Nanobody edits at the surface of CheW

The starting design is a nanobody (VHH) that lays its CDR2 and CDR3 loops across strands and an adjoining loop of its target, the chemotaxis protein CheW from Thermotogota. Every structure and binding outcome here is a computed prediction, with no measurement behind it.

Target sequence: MKMELKVVTFKLGNQVFGVDIMKVESIVEVEKIVPVPETAEYIEGVMNLRGKIIPVVNLRKKFKMPDMEDKKRAKIIVSMVKNTLIGFLVDDVSEVLTLTESDIEQPPQNLAGKGKNYILGLAKVRDDIVIILNIEEVLTSEELVEISNINV

Starting design: QVQLVESGGGLVQAGGSLRLSCAASGRTSSIKAMGWFRQAPGKEREFVAAIIWKFDYAYYADSVKGRFTISRDNAKNTVYLQMNSLKPEDTAVYYCAASLDDDGVREPEKYDYWGQGTQVTVSS

The predicted pose of the binder on its target:
């Protein structure tokens, strides 16, 4: 019996990432995002998702990458993180892939050992390296509390 | 067993529009993705568009992005392909397909059920 991981892949700049499809509630187009004053820089704002207001995390900013110049192709990956519905703004969503555990290598120690426990591994897919994320760990407990106060 | 029935094909002038429908019946609760493929005479069947049930997300071939839209009616287990700005090179038999897996939706080999096809002819 093979241990398989099915991921949704997405891009931030030239980097390709994967997230467990079971952690994805939906993928939506970017609509109006309302900025919220005095929130962390990585908080893009809030949006209306089918009548529910959810916070939107800008993953480029969370990972300290330069922000997108044009959000026309951007998508929001919606995930339930510790009972909080959170949107993650990404450059584009590419495909669903099935990986085995043997396809996934442990990350270099300098990535995993510096409080970046959200990187599960690296997979080589065709000519790309896909960084496999545990989306539930991208935000710290303190960050989640802060974001939950926006969801009122 | 799942049965797929396409409709809406026909003859249209270049620049025109058509809307294809694909109704699924039978044991539809296990469907995880549905898609459209097309095959022109003498060519391989090629991917057009697909939609994944779980998060209602659509994928398109580059040749149709911006012109074609796949959508679904969840209540009727029906998918639609709205084809706008049609070109003669869009002429083909269009096939609806359903998959019990949401992996590899661009690959025809991943689809478990297929319709009989509907002809779309775009005159210049």

Numbering runs sequentially along each chain and follows no antibody scheme. In the binder's CDR2, F55 rests against target V8, I21, V24, S26 and I27, a largely hydrophobic patch. Around it, binder K54 meets target I21, Y57 covers target I27, K75 and V93, and Y59 touches target E95. In CDR3, D101 and D102 form salt bridges with target K6, and D103 hydrogen-bonds to target T98. Each trial edits the current lead, initially this design, and is compared with it.

Trial 1. The predicted binding call for F55→Y is a loss. The phenylalanine sits among target V8, I21, V24 and I27, whereas the tyrosine variant cannot be placed reliably on CheW. The added hydroxyl may be costly to bury among nonpolar side chains. The edit is dropped.

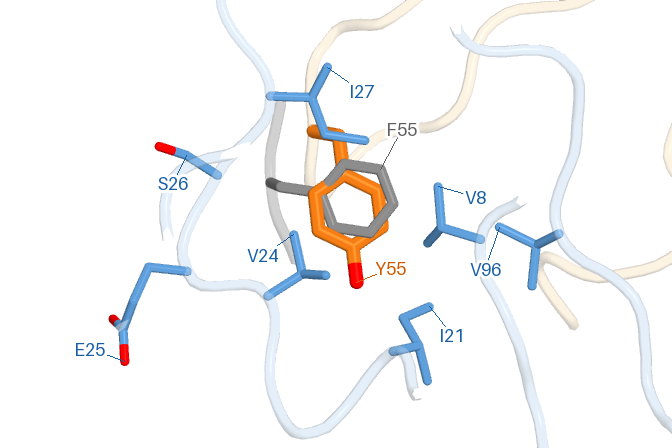
F55→Y beside target V8, I21, V24 and I27, with the old side chain gray, the new one orange and target residues blue. Only one of the repeated predictions is pictured each time, with dashes for its possible hydrogen bonds; some don't hold up in repeat predictions, and the text doesn't count them.

Trial 2. Engineered into the current lead, G104→V loosens predicted binding. This CDR3 glycine only grazes target V96, and with valine the binder's position becomes uncertain. So faint a contact explains little, though valine may crowd the loop or disfavor a backbone shape that glycine allows. Glycine stays.

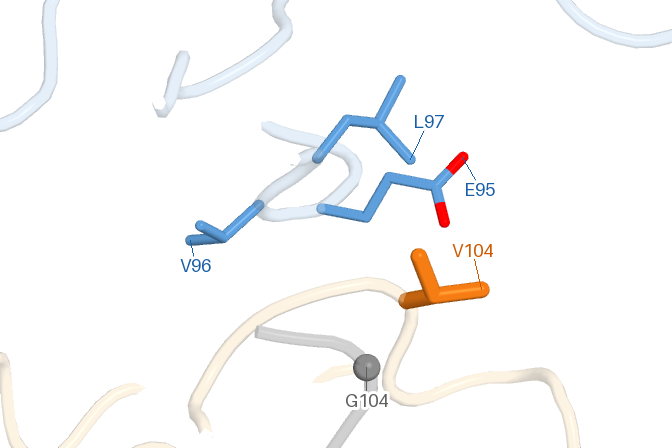
G104→V beside target E95, V96 and L97.

Trial 3. The modelled complex with the binder bearing D103→F is likely looser than with the current lead. Phenylalanine cannot make the aspartate's hydrogen bond to target T98, and no dependable binding arrangement emerges. Lost polarity and added bulk could both contribute, and the edit is set aside.

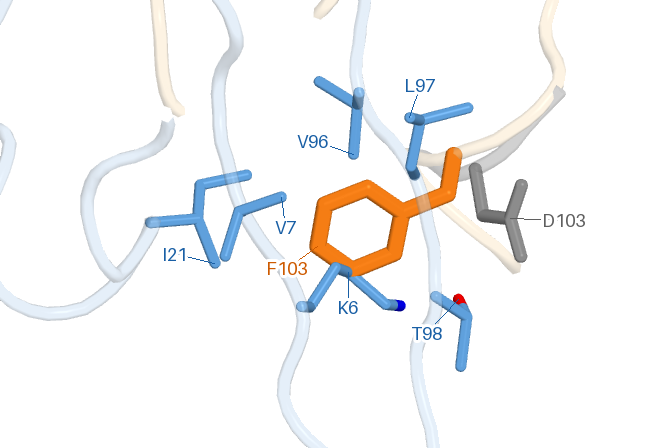
D103→F, laid onto the earlier design's pose, near target K6, V96, L97 and T98.

Trial 4. Consider Y57→G, which is predicted to worsen binding. The tyrosine spans target I27, K75 and V93, offering a broad ring to their aliphatic atoms. Glycine removes that surface and makes CDR2 more flexible, either of which could explain why the variant has no well-defined placement. Tyrosine stays.

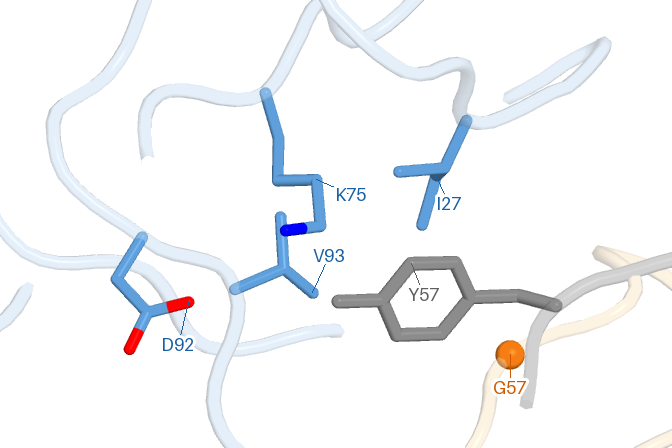
Y57→G beside target I27, K75 and V93.

Trial 5. The computed call for F55→Q is a loss of binding strength. A polar amide replaces the ring lying between target V8, I21, V24 and I27, and the binder no longer settles convincingly on CheW. Like tyrosine, glutamine may be too polar for this patch. The current lead is unchanged.

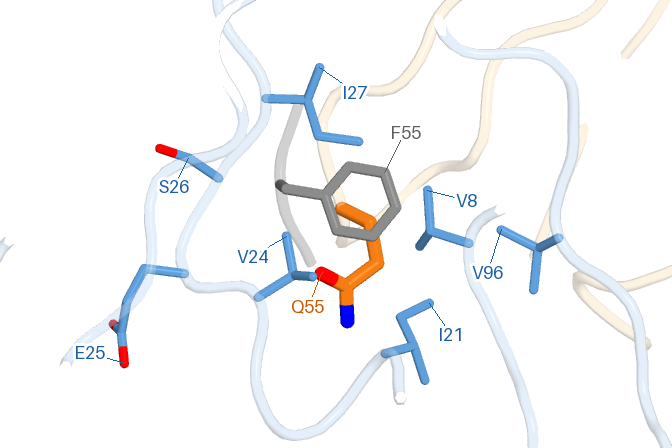
F55→Q beside target V8, I21, V24 and I27.

Trial 6. Introduced into the current lead, F55→I tightens predicted binding. Isoleucine keeps the contacts with target V8, I21, V24 and I27, gives up S26, and gains a hydrogen bond between its own backbone and that of target I27. Nearby, binder I52 now meets target V96, and binder K54 reaches target M22. The smaller hydrophobic side chain plausibly lets CDR2 settle closer to the strand. The edit is carried forward.

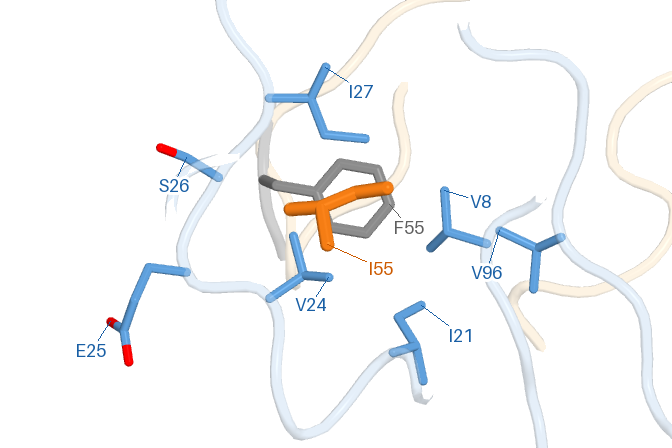
F55→I beside target V8, I21, V24, S26 and I27.

Trial 7. With the binder bearing D103→N, the complex is predicted to be looser than with the current lead. Asparagine is about the size of aspartate and retains the hydrogen bond to target T98, so the contacts do not explain the loss. The negative charge may matter, perhaps by strengthening that bond. Aspartate stays.

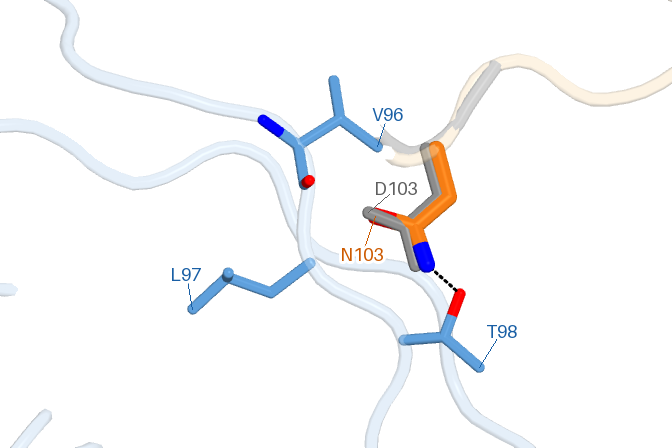
D103→N beside target V96, L97 and T98.

Trial 8. Consider I52→N, D102→Y and E107→R, which together worsen computed binding. Binder residue 52 goes from resting on target V96 to merely brushing V96 and I21. Residue 102 trades its salt bridge with target K6 for contact with target I21, while residue 107 has no lasting contact in either form. Elsewhere, binder R106 gains packing and a salt bridge with target E95, and binder K32 no longer sits near the like charge of target K6. Weaker hydrophobic contact at 52 could outweigh those changes, but the trial isolates no edit. The set is dropped.

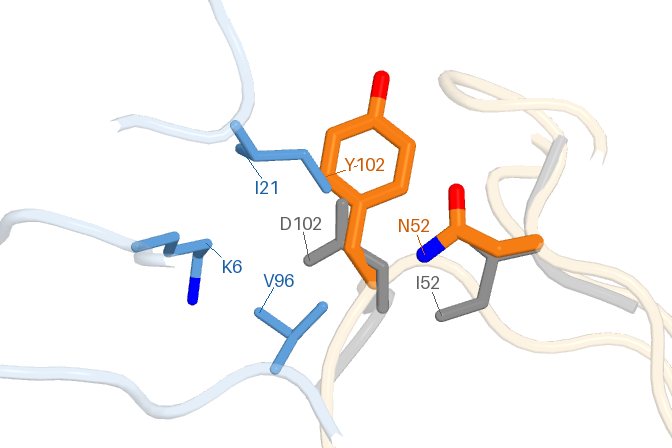
D102→Y and I52→N beside target K6, I21 and V96.

Trial 9. The predicted binding call for D103→I is a loss. Isoleucine gives up the hydrogen bond to target T98 and lies against target V96 and L97 instead. Nonpolar contact apparently does not repay the loss of the carboxylate, and the edit is not kept.

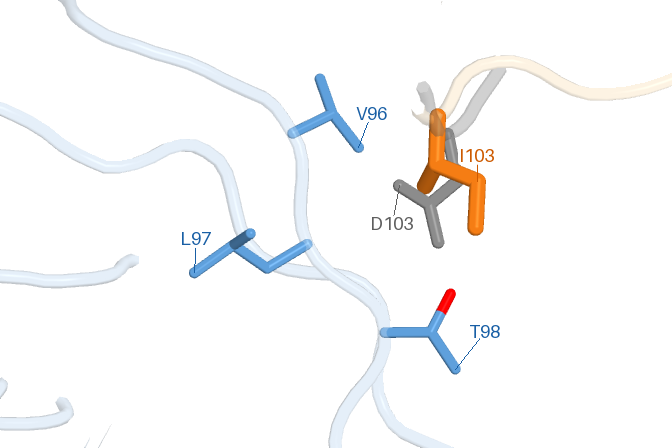
D103→I beside target V96, L97 and T98.

Trial 10. Engineered into the current lead alone, D102→Y tightens modelled binding. The salt bridge to target K6 gives way to a ring lying against target K6 and I21, which should suit both the lysine's long aliphatic stem and the isoleucine. Binder Y59 also gains a hydrogen bond to the backbone of target S94, and the potentially repulsive approach of binder K32 to target K6 disappears. The edit is carried forward, and its result suggests that trial 8 suffered from the accompanying edits.

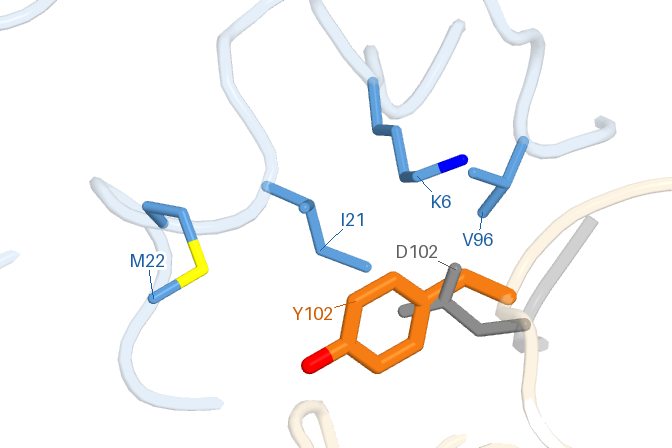
D102→Y beside target K6, I21, M22 and V96.

Trial 11. The modelled complex with the binder bearing S29→F, W53→L and E107→R is likely tighter than with the current lead. These positions, in CDR1, CDR2 and CDR3 respectively, make no persistent contact with CheW before or after. Binder K54, however, gains a hydrogen bond to the backbone of target I21. An indirect effect on loop shape is possible, but no single edit can be credited. All three are carried forward.

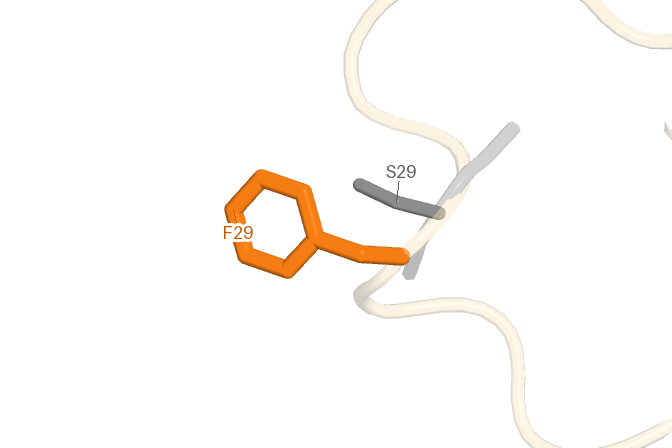
S29→F, with no target residue close enough to be drawn.

Trial 12. Consider Y102→I, which is predicted to worsen binding greatly. Isoleucine still touches target K6 and I21 and even adds V96, so the list of partners does not account for the drop. A flat aromatic ring may fit against the lysine in a way that a short, branched side chain cannot. Tyrosine stays.

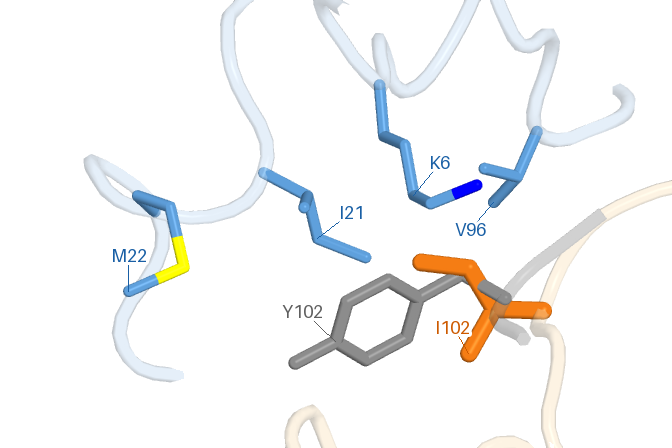
Y102→I beside target K6, I21, M22 and V96.

Trial 13. The computed binding call for I55→F, a return to the starting residue, is a large loss. In the current lead, isoleucine touches target I21, V24 and I27. Phenylalanine adds target V8 and S26 but forfeits the backbone hydrogen bond with I27. Binder I52 leaves target V96, which binder Y102 now touches, and binder K54 loses both its contact with target M22 and its bond to the backbone of target I21. As trial 6 suggests, the larger ring seems to hold CDR2 away from the surface. Isoleucine stays.

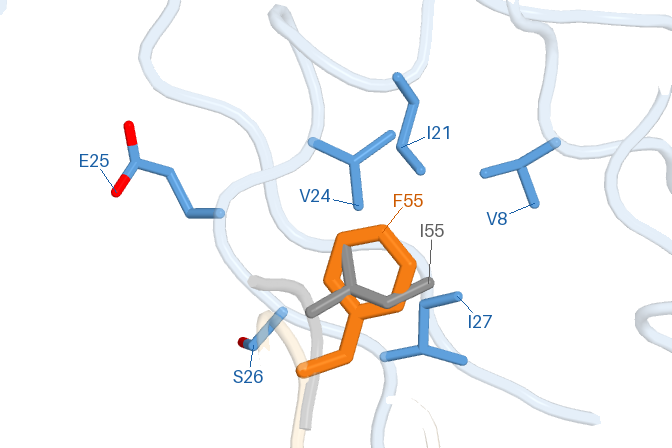
I55→F beside target V8, I21, V24, S26 and I27.

Trial 14. Placed in the current lead, D103→Q loosens predicted binding. The aspartate by now rests against target V96 and L97 as well as bonding to T98. Glutamine bonds to both the side chain and backbone of target T98 but loses that packing. Binder Y102 picks up target V96, while binder K54 loses its bond to the backbone of target I21. Extra hydrogen bonding at 103 appears to be no substitute for a short, charged side chain, and the edit is dropped.

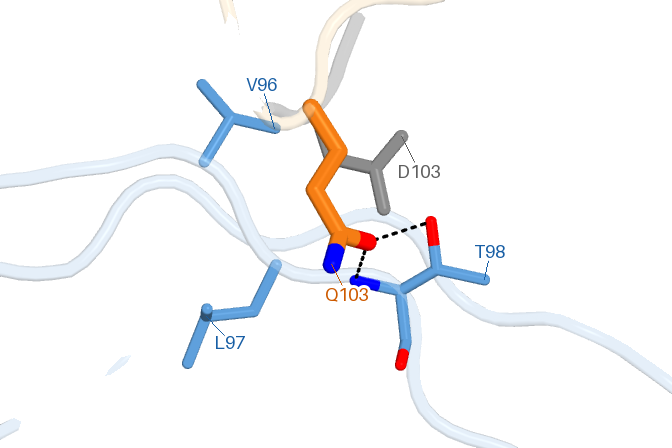
D103→Q beside target V96, L97 and T98.

Trial 15. With the binder bearing Y57→L, the complex is expected to be looser than with the current lead. Leucine keeps target I27 and V93 but no longer reaches K75, while binder Y102 gains contact with target V96. Together with the glycine result, this suggests that position 57 benefits from a ring long enough to reach the lysine. Tyrosine is retained.

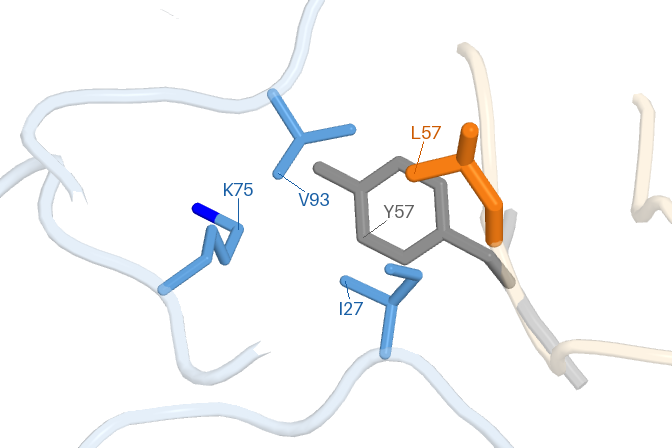
Y57→L beside target I27, K75 and V93.

Trial 16. Consider I52→E, which sharply worsens predicted binding. Glutamate lies against target V96 as isoleucine does, but it brings a charge to a nonpolar surface, where shedding water is probably costly. Binder Y59 also loses its hydrogen bond to the backbone of target S94. The edit is dropped.

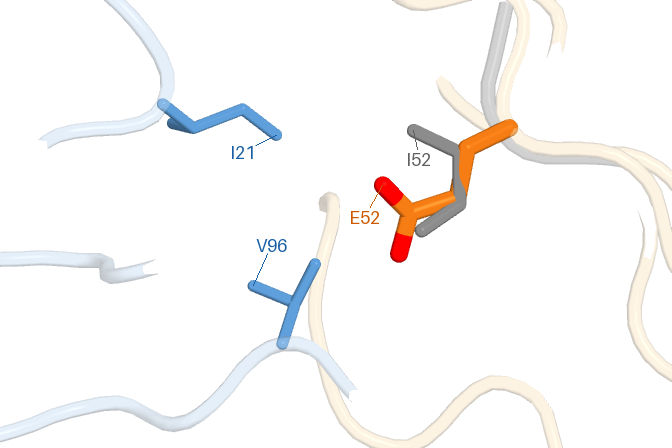
I52→E beside target I21 and V96.

Trial 17. The predicted binding call for D101→H, Y102→K and D103→Y together is a large loss. In the current lead, these residues supply the salt bridge to target K6, the ring against target K6 and I21, and the contacts with target V96, L97 and T98. The variant has no trustworthy placement. Removing both acids while adding a lysine near target K6 may be electrostatically unfavorable, though the effects cannot be separated. None of the edits is kept.

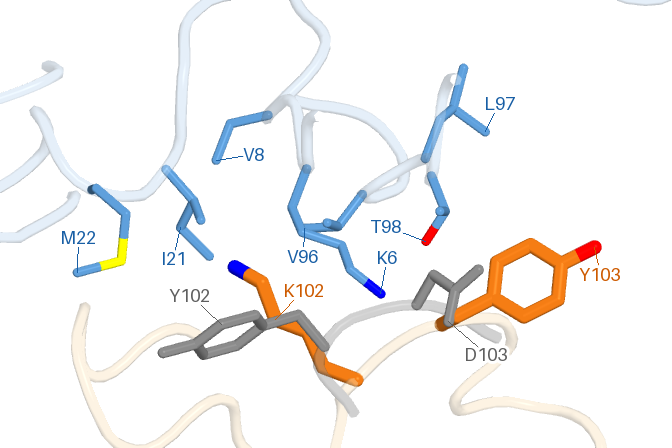
D103→Y and Y102→K, laid onto the earlier design's pose, near target K6, I21, V96 and T98.

Trial 18. Engineered into the current lead together, K54→W, I55→F and D103→Y greatly loosen predicted binding. Before the edits, binder K54 bonds to the backbone of target I21 and V24, I55 pairs with the backbone of target I27, and D103 bonds to target T98. Afterwards, the binder's position is too uncertain to assign contacts. I55→F is already a large predicted loss alone, so the trial says little about either of the other edits. The set is dropped.

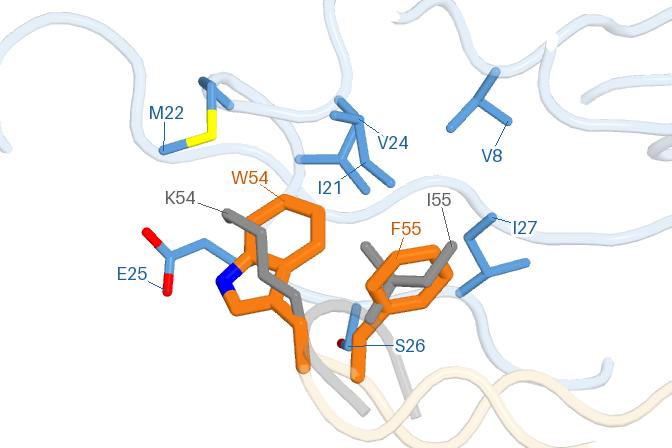
K54→W and I55→F, laid onto the earlier design's pose, near target I21, M22, V24 and I27.

The best design overall is the one from trial 11, carrying S29→F, W53→L, F55→I, D102→Y and E107→R. It is predicted to bind far better than the starting design, and its interface is modelled with confidence.

Final design: QVQLVESGGGLVQAGGSLRLSCAASGRTFSIKAMGWFRQAPGKEREFVAAIILKIDYAYYADSVKGRFTISRDNAKNTVYLQMNSLKPEDTAVYYCAASLDYDGVRRPEKYDYWGQGTQVTVSS

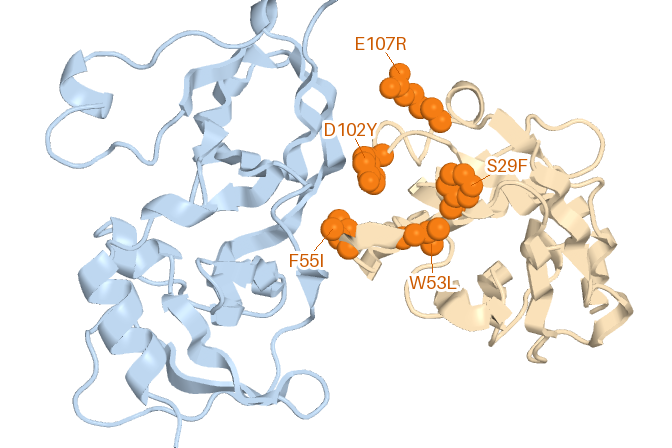
The whole final complex, with CheW pale blue, the binder pale orange and the side chains that differ from the start as orange spheres.

Against this face of CheW, the predictions favor a CDR2 that combines hydrophobic contact with hydrogen bonds to the target's backbone. Binder position 55 does best with a compact isoleucine against target I21, V24 and I27, position 52 with a nonpolar side chain on target V96, and position 57 with a tyrosine spanning target I27, K75 and V93. Binder K54 bonds to the backbone of target I21 and V24, and binder Y59 to that of target S94, though neither is tested alone. In CDR3, the favored arrangement is an aromatic ring at 102 against target K6 and I21, aspartate at 103 for target T98, and glycine at 104. Binder D101 supplies a salt bridge to target K6, but its contribution is not isolated.

The predictions disfavor bulky or polar side chains at 55, a negative charge at 52, smaller side chains in place of the tyrosines at 57 and 102, valine at 104, and every replacement tried for D103. They also caution against choosing a side chain just because it touches more of the target, since shape, charge and the bonds its neighbors can keep appear to matter more.